# Reading a minibinder's interface with CheW

The target was the chemotaxis protein CheW from Pseudomonadota.

Target sequence: MALFVEFQIANDGYLLAATQVVQVLPLVDIKRIPRAPAGVAGVINYHGESVPVVDLSELATGEPAARNLSTRLILVRYPDRTARERLLGVIAEKVTQTVRRESTDFVATGVASDAASYLGPVCTADGRLLQRVEVHKLLTADVSDVLFRQPEEDSWSSPESKHC

Starting binder: NEEDKEDFRLILLVFILNNFPYPTREAVEEGLEKIREFLRKQNGNDIDARLLDAEEDKEEGTITLTFEVIYKGKTYEVTVTIYLYFQ

Co-folded model of the target and the binder:
């Protein structure tokens, strides 16, 4: 029995695994990144660390999340392509409930989109159809590399290796 | 176990965010039966809770709540940080 956080996109219910959640923050003004990829809302400063933020409503529908009281910025653990654990902010609407479900409660939808590959299987809770969001699939490799670039990758041609 | 402790933290965090605009000690104590009911909905009836501490940090804009959760005879000290606003 695993725990999930429930949220909404366009009045449809979704689930985020609780094991991936670090903190839930109120929605704040977010510093925009010039020419950011679609769905990237910007960055915040979380205890001295720059944390990139994506808007789930924008990723799924092209429209940003409504700025309602229950719209939250969820901090999640995100594995970058080197499997290093990073912080990623996720804007989500109606972050109001938790749900316990077993893996066998989820059923594949049979409907897939390349643009929405982060959408996983569905379950039902209290008559609500809920779809799991797969955090590790939220960003394409290209976007992940841009948002979580490491200083060492910018200097892969070290002077020492070229002299040998 | 540590997985149970983290589950309790998140359950409490989501519930308090949505039911307590200002989760002072007094407000949380008054609502403690609703908190227990929500914990039991998620974890079964062999769970209880009480508030040990509530500390506001006005500089950070947070309230930190410390709960004692008793689950299947084991005691957990669960700390929940509520951001009233983020600076």
């Amino acid at each position: 029995m695993a725990l999930f956080v429930e949220f909404q996109i366009a009045n449809d219910g979704y689930l985020l695994a609780a094991t991936q959640v670090v903190q839930v923050l109120p929605l704040v003004d977010i510093k925009r990144i010039p020419r950011a990829p679609a769905g990237v809302a910007g960055v915040i400063n979380y205890h001295g660390e720059s944390v990139p933020v994506v808007d789930l409503s924008e990723l799924a529908t092209g429209e940003p999340a409504a700025r309602n009281l229950s719209t939250r910025l969820i901090l999640v653990r995100y594995p970058d392509r080197t499997a290093r654990e990073r912080l990623l902010g996720v804007i989500a609407e109606k972050v109001t409930q938790t749900v316990r479900r077993e893996s066998t409660d989820f059923v594949a939808t049979g409907v897939a989109s390349d643009a929405a590959s982060y959408l996983g299987p569905v379950c039902t809770a209290d008559g609500r159809l809920l779809q799991r969001v797969e955090v590790h699939k939220l960003l394409t490799a290209d976007v992940s590399d841009v948002l979580f670039r490491q200083p060492e990758e910018d200097s892969w041609s070290s002077p020492e290796s070229k002299h040998c | 176990n540590e997985e149970d402790k983290e589950d309790f933290r998140l359950i409490l965090l989501v519930f308090i965010l949505n039911n307590f605009p200002y989760p002072t000690r007094e407000a949380v104590e008054e609502g403690l039966e609703k908190i227990r009911e929500f914990l039991r909905k998620q974890n079964g009836n062999d769970i209880d809770a009480r508030l040990l501490d509530a500390e506001e940090d006005k500089e950070e804009g947070t309230i930190t709540l410390t709960f004692e959760v008793i689950y299947k005879g084991k005691t957990y000290e669960v700390t929940v940080t509520i951001y009233l606003y983020f600076q």

All structures and binding effects here were computed, and none has been tested by experiment.

## Helix 1 and the edge of strand 3

Trial 1 made the binder mutation L10S. Next to the running best, then the starting design, the variant was predicted to bind worse. L10, in helix 1, had nestled among target L3, V5, A18 and V21, whereas serine only grazed L3, A18 and T98 of the target. A small polar side chain probably left this hydrophobic patch underfilled, and leucine stayed.

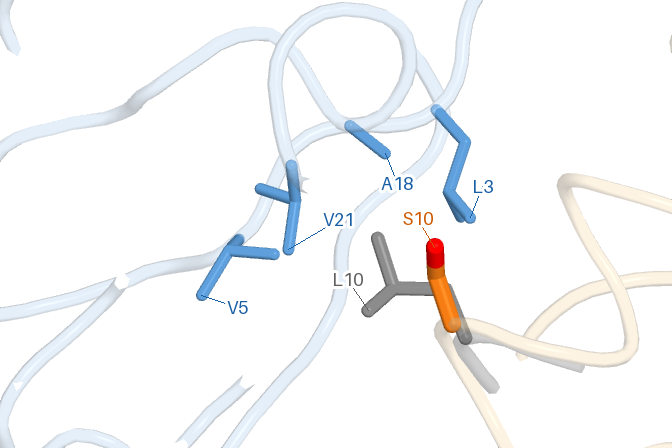
L10S beside target L3, V5, A18 and V21, with the old side chain gray, the new one orange and target residues blue. Here and below, any dashes link polar atoms that lie close in one sampled model; the text follows the consensus of the predictions, so the two can differ.

Trial 2 introduced T81S, and the modeled hold on the target was neither tighter nor looser. Both residues, in strand 3, hydrogen-bonded to target Q23 through their backbone, which likely made threonine's methyl group dispensable. T81 was retained.

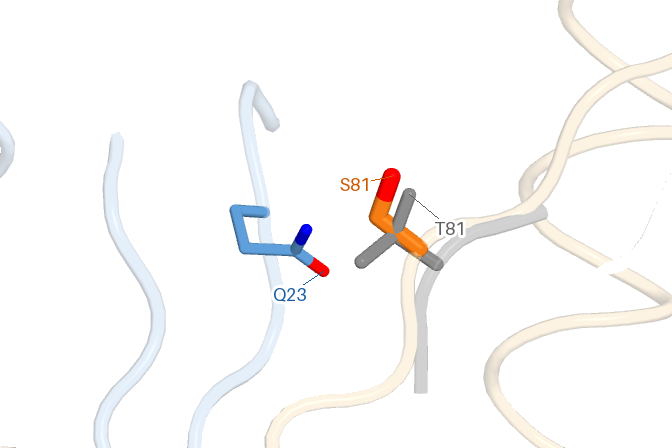
T81S with target Q23.

In trial 3, with V14R, predicted affinity fell sharply. V14, in helix 1, had rested against target T96, Q97 and T98. The variant could not be placed reliably, so its contacts were unknown, but a long, charged arginine plausibly did not fit there. It was discarded.

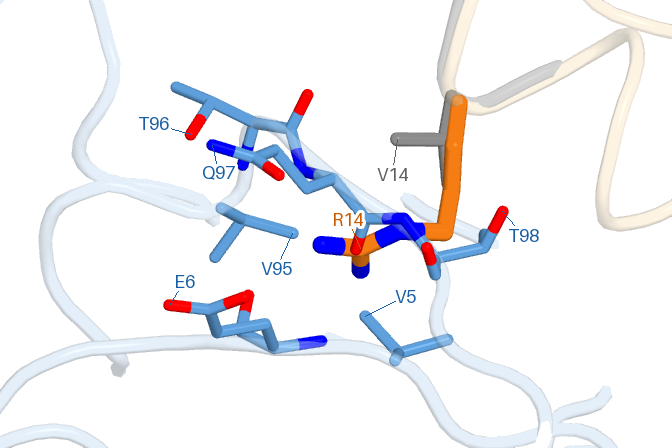
V14R laid onto the earlier design's pose, with target V5, E6 and V95 to T98.

Trial 4 combined L13Y, N18Q and Q42L, and the predicted effect was much weaker binding. In helix 1, L13 had touched target V24, and N18 had hydrogen-bonded to the backbone of target V95. Q42, in helix 2, had hydrogen-bonded to target T98 and R100. With no dependable model of the complex, no single mutation could be blamed, and none was kept.

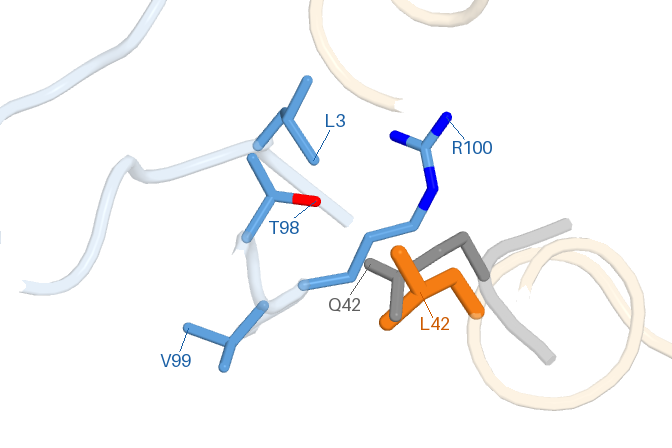
Q42L with target L3, T98, V99 and R100.

## The flanks at target R100 and Y46

Trial 5 made D7E, I11V and Y83I, and the variant was predicted to bind far worse than the running best. In helix 1, E7 preserved the salt bridge to target R100, and V11 still touched target L3. In strand 3, Y83 had lain against target Q23, L25 and P26 and hydrogen-bonded to H47; isoleucine reached only L25 and Y46 of the target. Losing the ring and hydroxyl may have hurt, but their role was not isolated. All three were dropped.

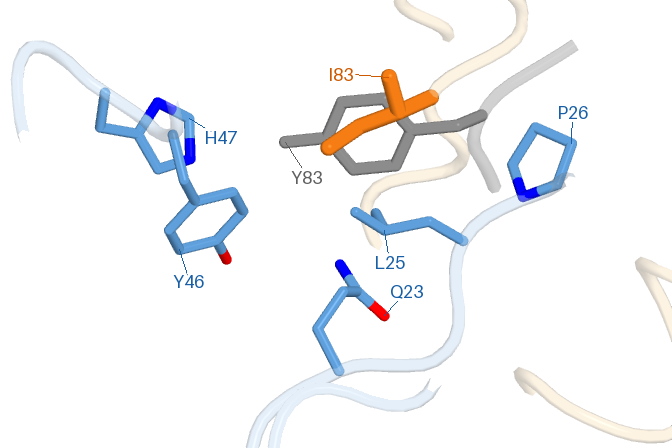
Y83I with target Q23, L25, P26, Y46 and H47.

Trial 6 changed F86M and left the computed hold about the same. In the binder's C-terminal loop, phenylalanine had covered target L25, V28, N45 and Y46, while methionine kept only L25 and V28. The aromatic ring therefore seemed inessential, though F86 stayed for now.

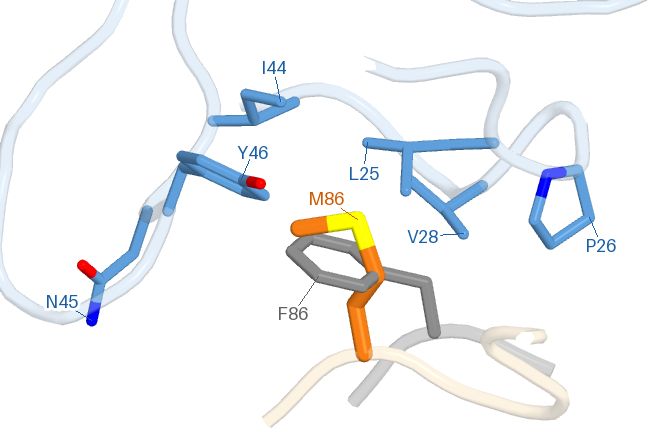
F86M with target L25, P26, V28, I44, N45 and Y46.

With D7Y, in trial 7, predicted affinity was greatly lowered. Tyrosine still touched target L3 and R100 but could not form aspartate's salt bridge to that arginine, and binder Q42 lost its hydrogen bonds to target T98. Replacing a charge partner with a bulky neutral ring probably caused the decline, and D7 remained.

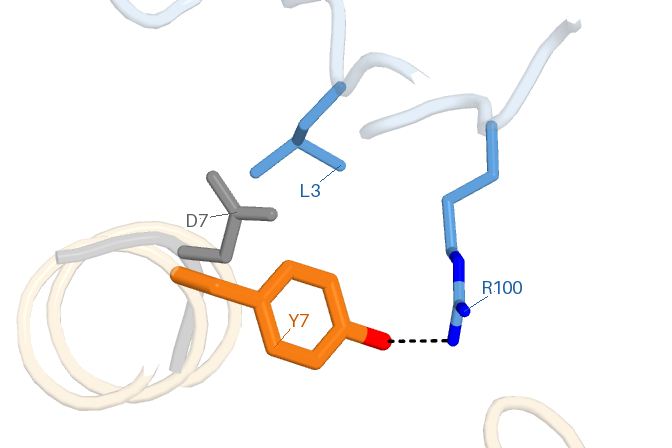
D7Y with target L3 and R100.

## Where the helices meet target T96 to R100

The predicted effect of N18D, in trial 8, was stronger binding. This helix 1 residue still lay against target T96 but gave up its hydrogen bond to the backbone of target V95, so the contacts did not explain the gain. Attraction to the nearby, positively charged target R72 was conceivable, although no salt bridge was seen. The variant became the running best.

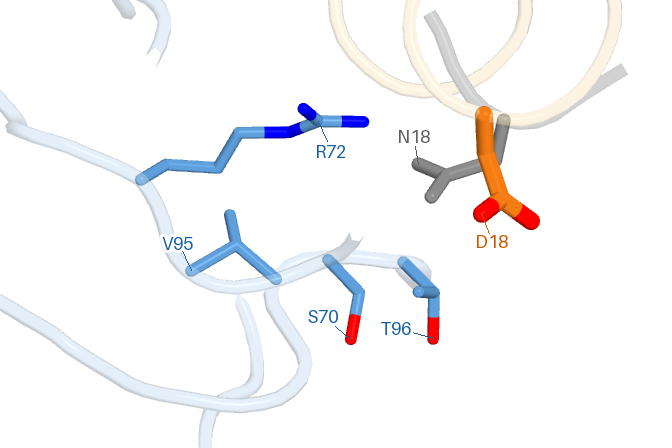
N18D with target S70, R72, V95 and T96.

Trial 9 combined D7E, Q42L and I63T, and the variant was predicted to bind about as well as the running best. E7 maintained the salt bridge to target R100. L42 exchanged hydrogen bonds to target T98 for packing along T98 to R100, keeping its backbone bond to the latter. Position 63, in strand 2, had no lasting target contact either way. Glutamate and leucine thus appeared tolerable, at least in this combination, but nothing was carried forward.

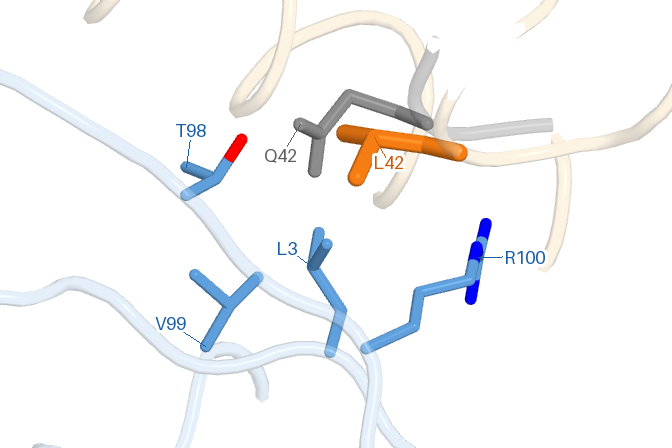
Q42L with target L3, T98, V99 and R100.

Trial 10 brought V14L, N43Y and F86W, and the modeled hold was looser. L14 shifted from target T96 and Q97 toward V5 and V24. In helix 2, Y43 touched target R100 without asparagine's hydrogen bond, and W86 lost phenylalanine's contact with target I44. The salt bridge from binder D7 also disappeared. Three larger side chains may have unsettled the fit, but their effects could not be separated, and the set was rejected.

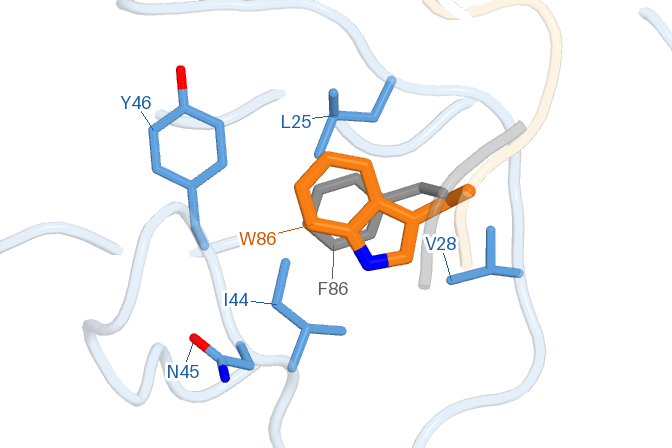
F86W with target L25, V28, I44, N45 and Y46.

In trial 11, I11L lowered predicted affinity greatly. Both isomers touched target L3 and T98, so their own contacts offered no explanation. However, binder Q42 lost contact with target T98 entirely, suggesting that leucine's different branching disturbed the neighboring helix. I11 stayed.

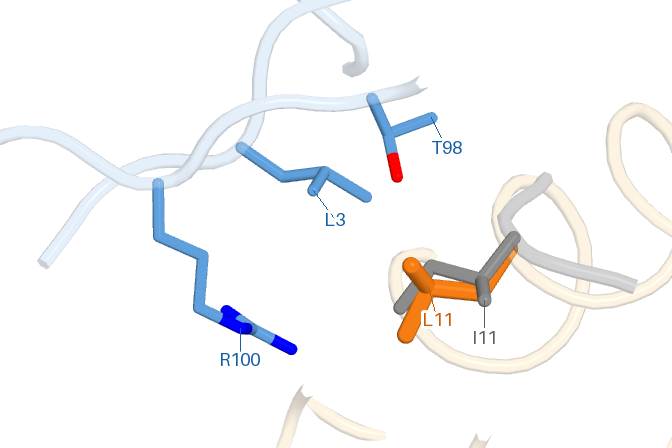
I11L with target L3, T98 and R100.

Trial 12 made Q42N, and its computed effect was stronger binding. The shorter amide lost the hydrogen bond to the backbone of target T98 but kept the bond to its side chain and the backbone bond to target R100. Meanwhile, binder F38 and K41 gained packing and a hydrogen bond, respectively, with target Q97, and binder V14 reached target V5. A shorter side chain may have let helix 2 settle closer. N42 joined D18 in the running best.

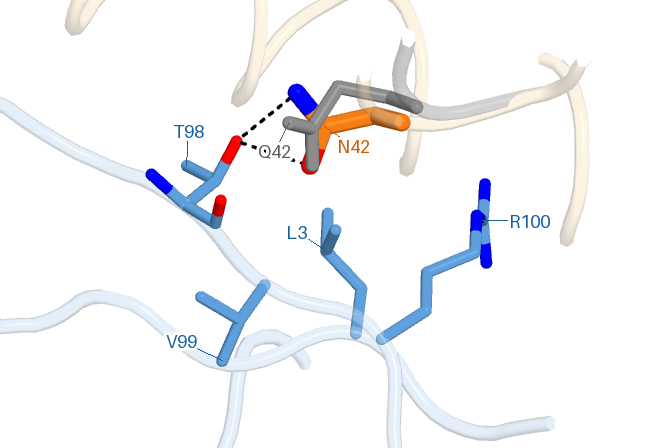
Q42N with target L3, T98, V99 and R100.

## Strand 3, helix 1 and the C-terminal loop

Next to the running best, the T81V variant of trial 13 was predicted to bind about equally well. The backbone hydrogen bond to target Q23 survived without threonine's hydroxyl, as it had without the methyl group. The main chain apparently did the work here, and T81 stayed.

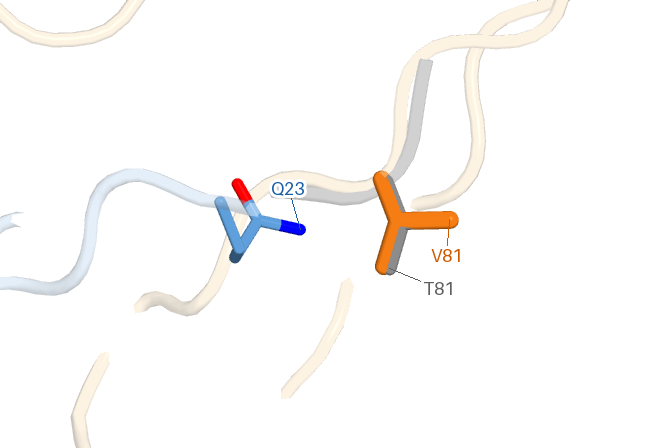
T81V with target Q23.

Trial 14 introduced L10P, and the computed hold was looser. Of leucine's target partners, L3, V5, A18 and V21, proline retained only A18. Like serine, it probably covered too little of the patch, and proline can also distort a helix. It was not kept.

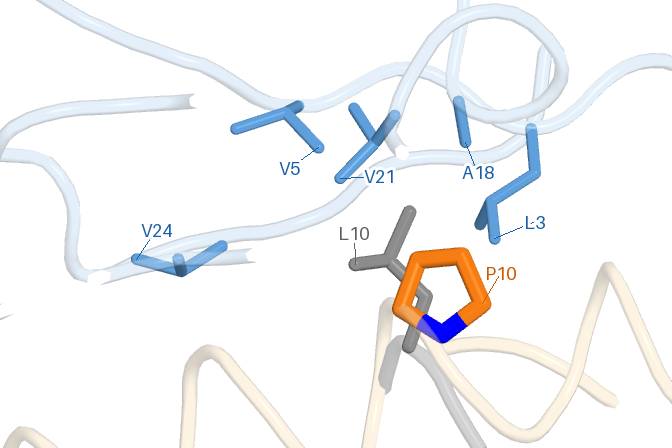
L10P with target L3, V5, A18, V21 and V24.

With E3R, L17M and F86L together, in trial 15, predicted affinity was raised. In helix 1, R3 reached target T19, where glutamate had made no steady contact. M17 preserved leucine's contact with target V24 and its backbone bond to target R72, while adding packing against target L25, P26 and R72. L86 touched only target V28 and I44, giving up L25, N45 and Y46. Methionine's flexible reach was a plausible contributor, but no mutation was tested alone. All three entered the running best.

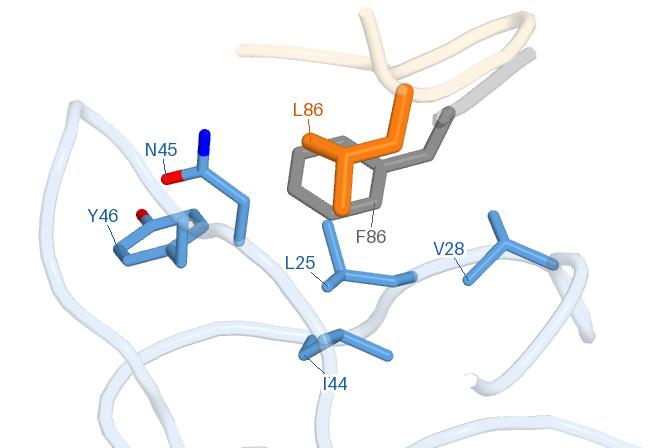
F86L with target L25, V28, I44, N45 and Y46.

Trial 16 combined D7N, L10R and Y83D, and the predicted effect was much weaker binding. None of the new residues held a steady target contact. Gone were the salt bridge to target R100, leucine's hydrophobic packing, and tyrosine's packing and hydrogen bond at target H47. Removing one charge and putting others on packing surfaces could each have hurt, and the variant was discarded.

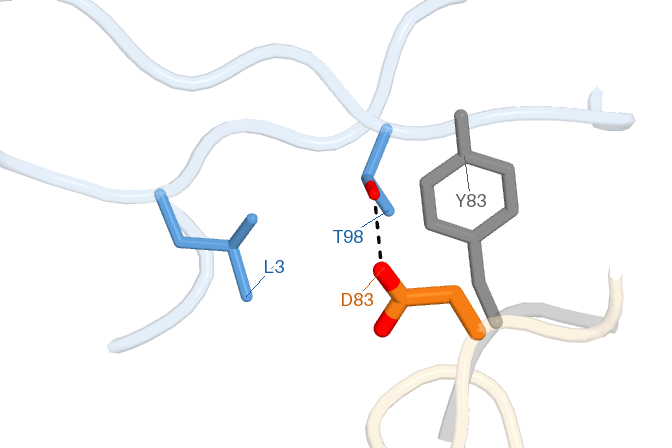
Y83D, with the old binder laid onto the new pose and target L3 and T98 drawn.

The R9K variant of trial 17 was predicted to bind about as well as the running best. From helix 1, arginine had hydrogen-bonded to the backbone of target V22, whereas lysine found no regular partner. That bond apparently contributed little, though R9 was retained.

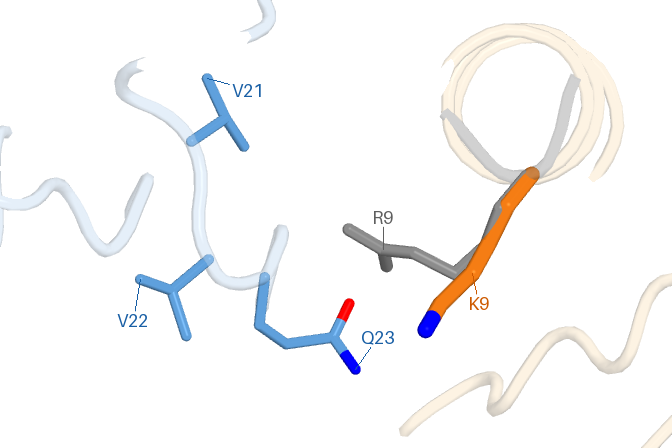
R9K with target V21, V22 and Q23.

Trial 18 made F8Y, and the modeled hold was essentially unchanged. Either ring, in helix 1, only brushed target R100, so the added hydroxyl probably had little to act on. F8 stayed.

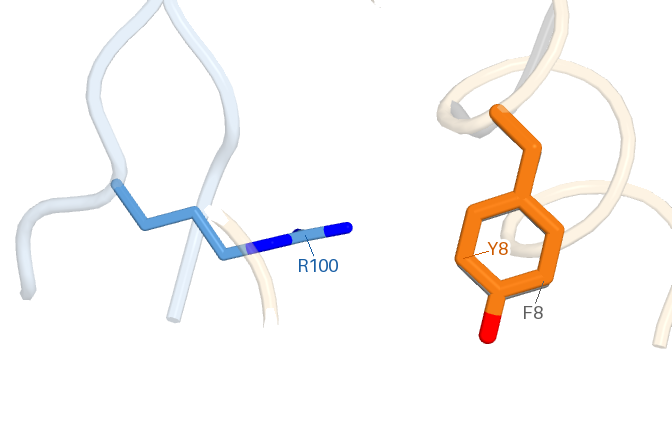
F8Y with target R100.

## The interface as a whole

The best design came from trial 15 and carried E3R, L17M, N18D, Q42N and F86L. It was predicted to bind far better than the starting design, with a confidently modeled interface.

Final binder: NERDKEDFRLILLVFIMDNFPYPTREAVEEGLEKIREFLRKNNGNDIDARLLDAEEDKEEGTITLTFEVIYKGKTYEVTVTIYLYLQ

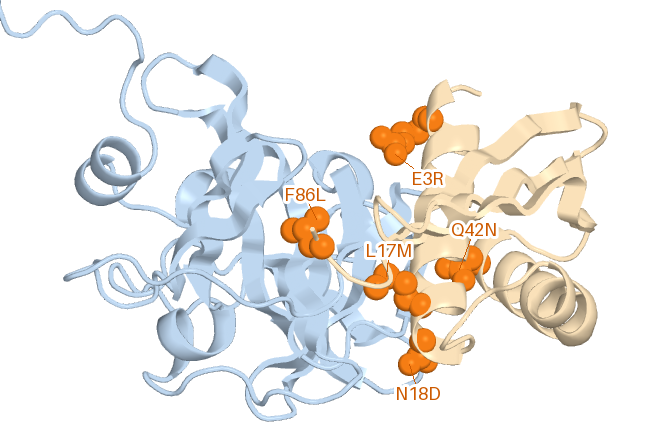
The final complex, with the target pale blue, the binder pale orange and side chains that differ from the start shown as orange spheres.

The predictions favored an interface built on binder helix 1: an acid at position 7 facing target R100, leucine at 10 covering the patch around target V5, isoleucine at 11 and a compact valine at 14. They preferred aspartate to asparagine at 18, and asparagine to glutamine at 42, beside target T98. Methionine at 17, arginine at 3 and leucine at 86 were supported only as a group, and tyrosine at 83 was replaced only alongside other mutations, both times unfavorably. Binder positions 8, 9, 81 and 86 tolerated similar side chains.

The predictions argued against a neutral ring at binder position 7, serine or proline at 10, arginine at 14, and even the seemingly mild change from isoleucine to leucine at 11.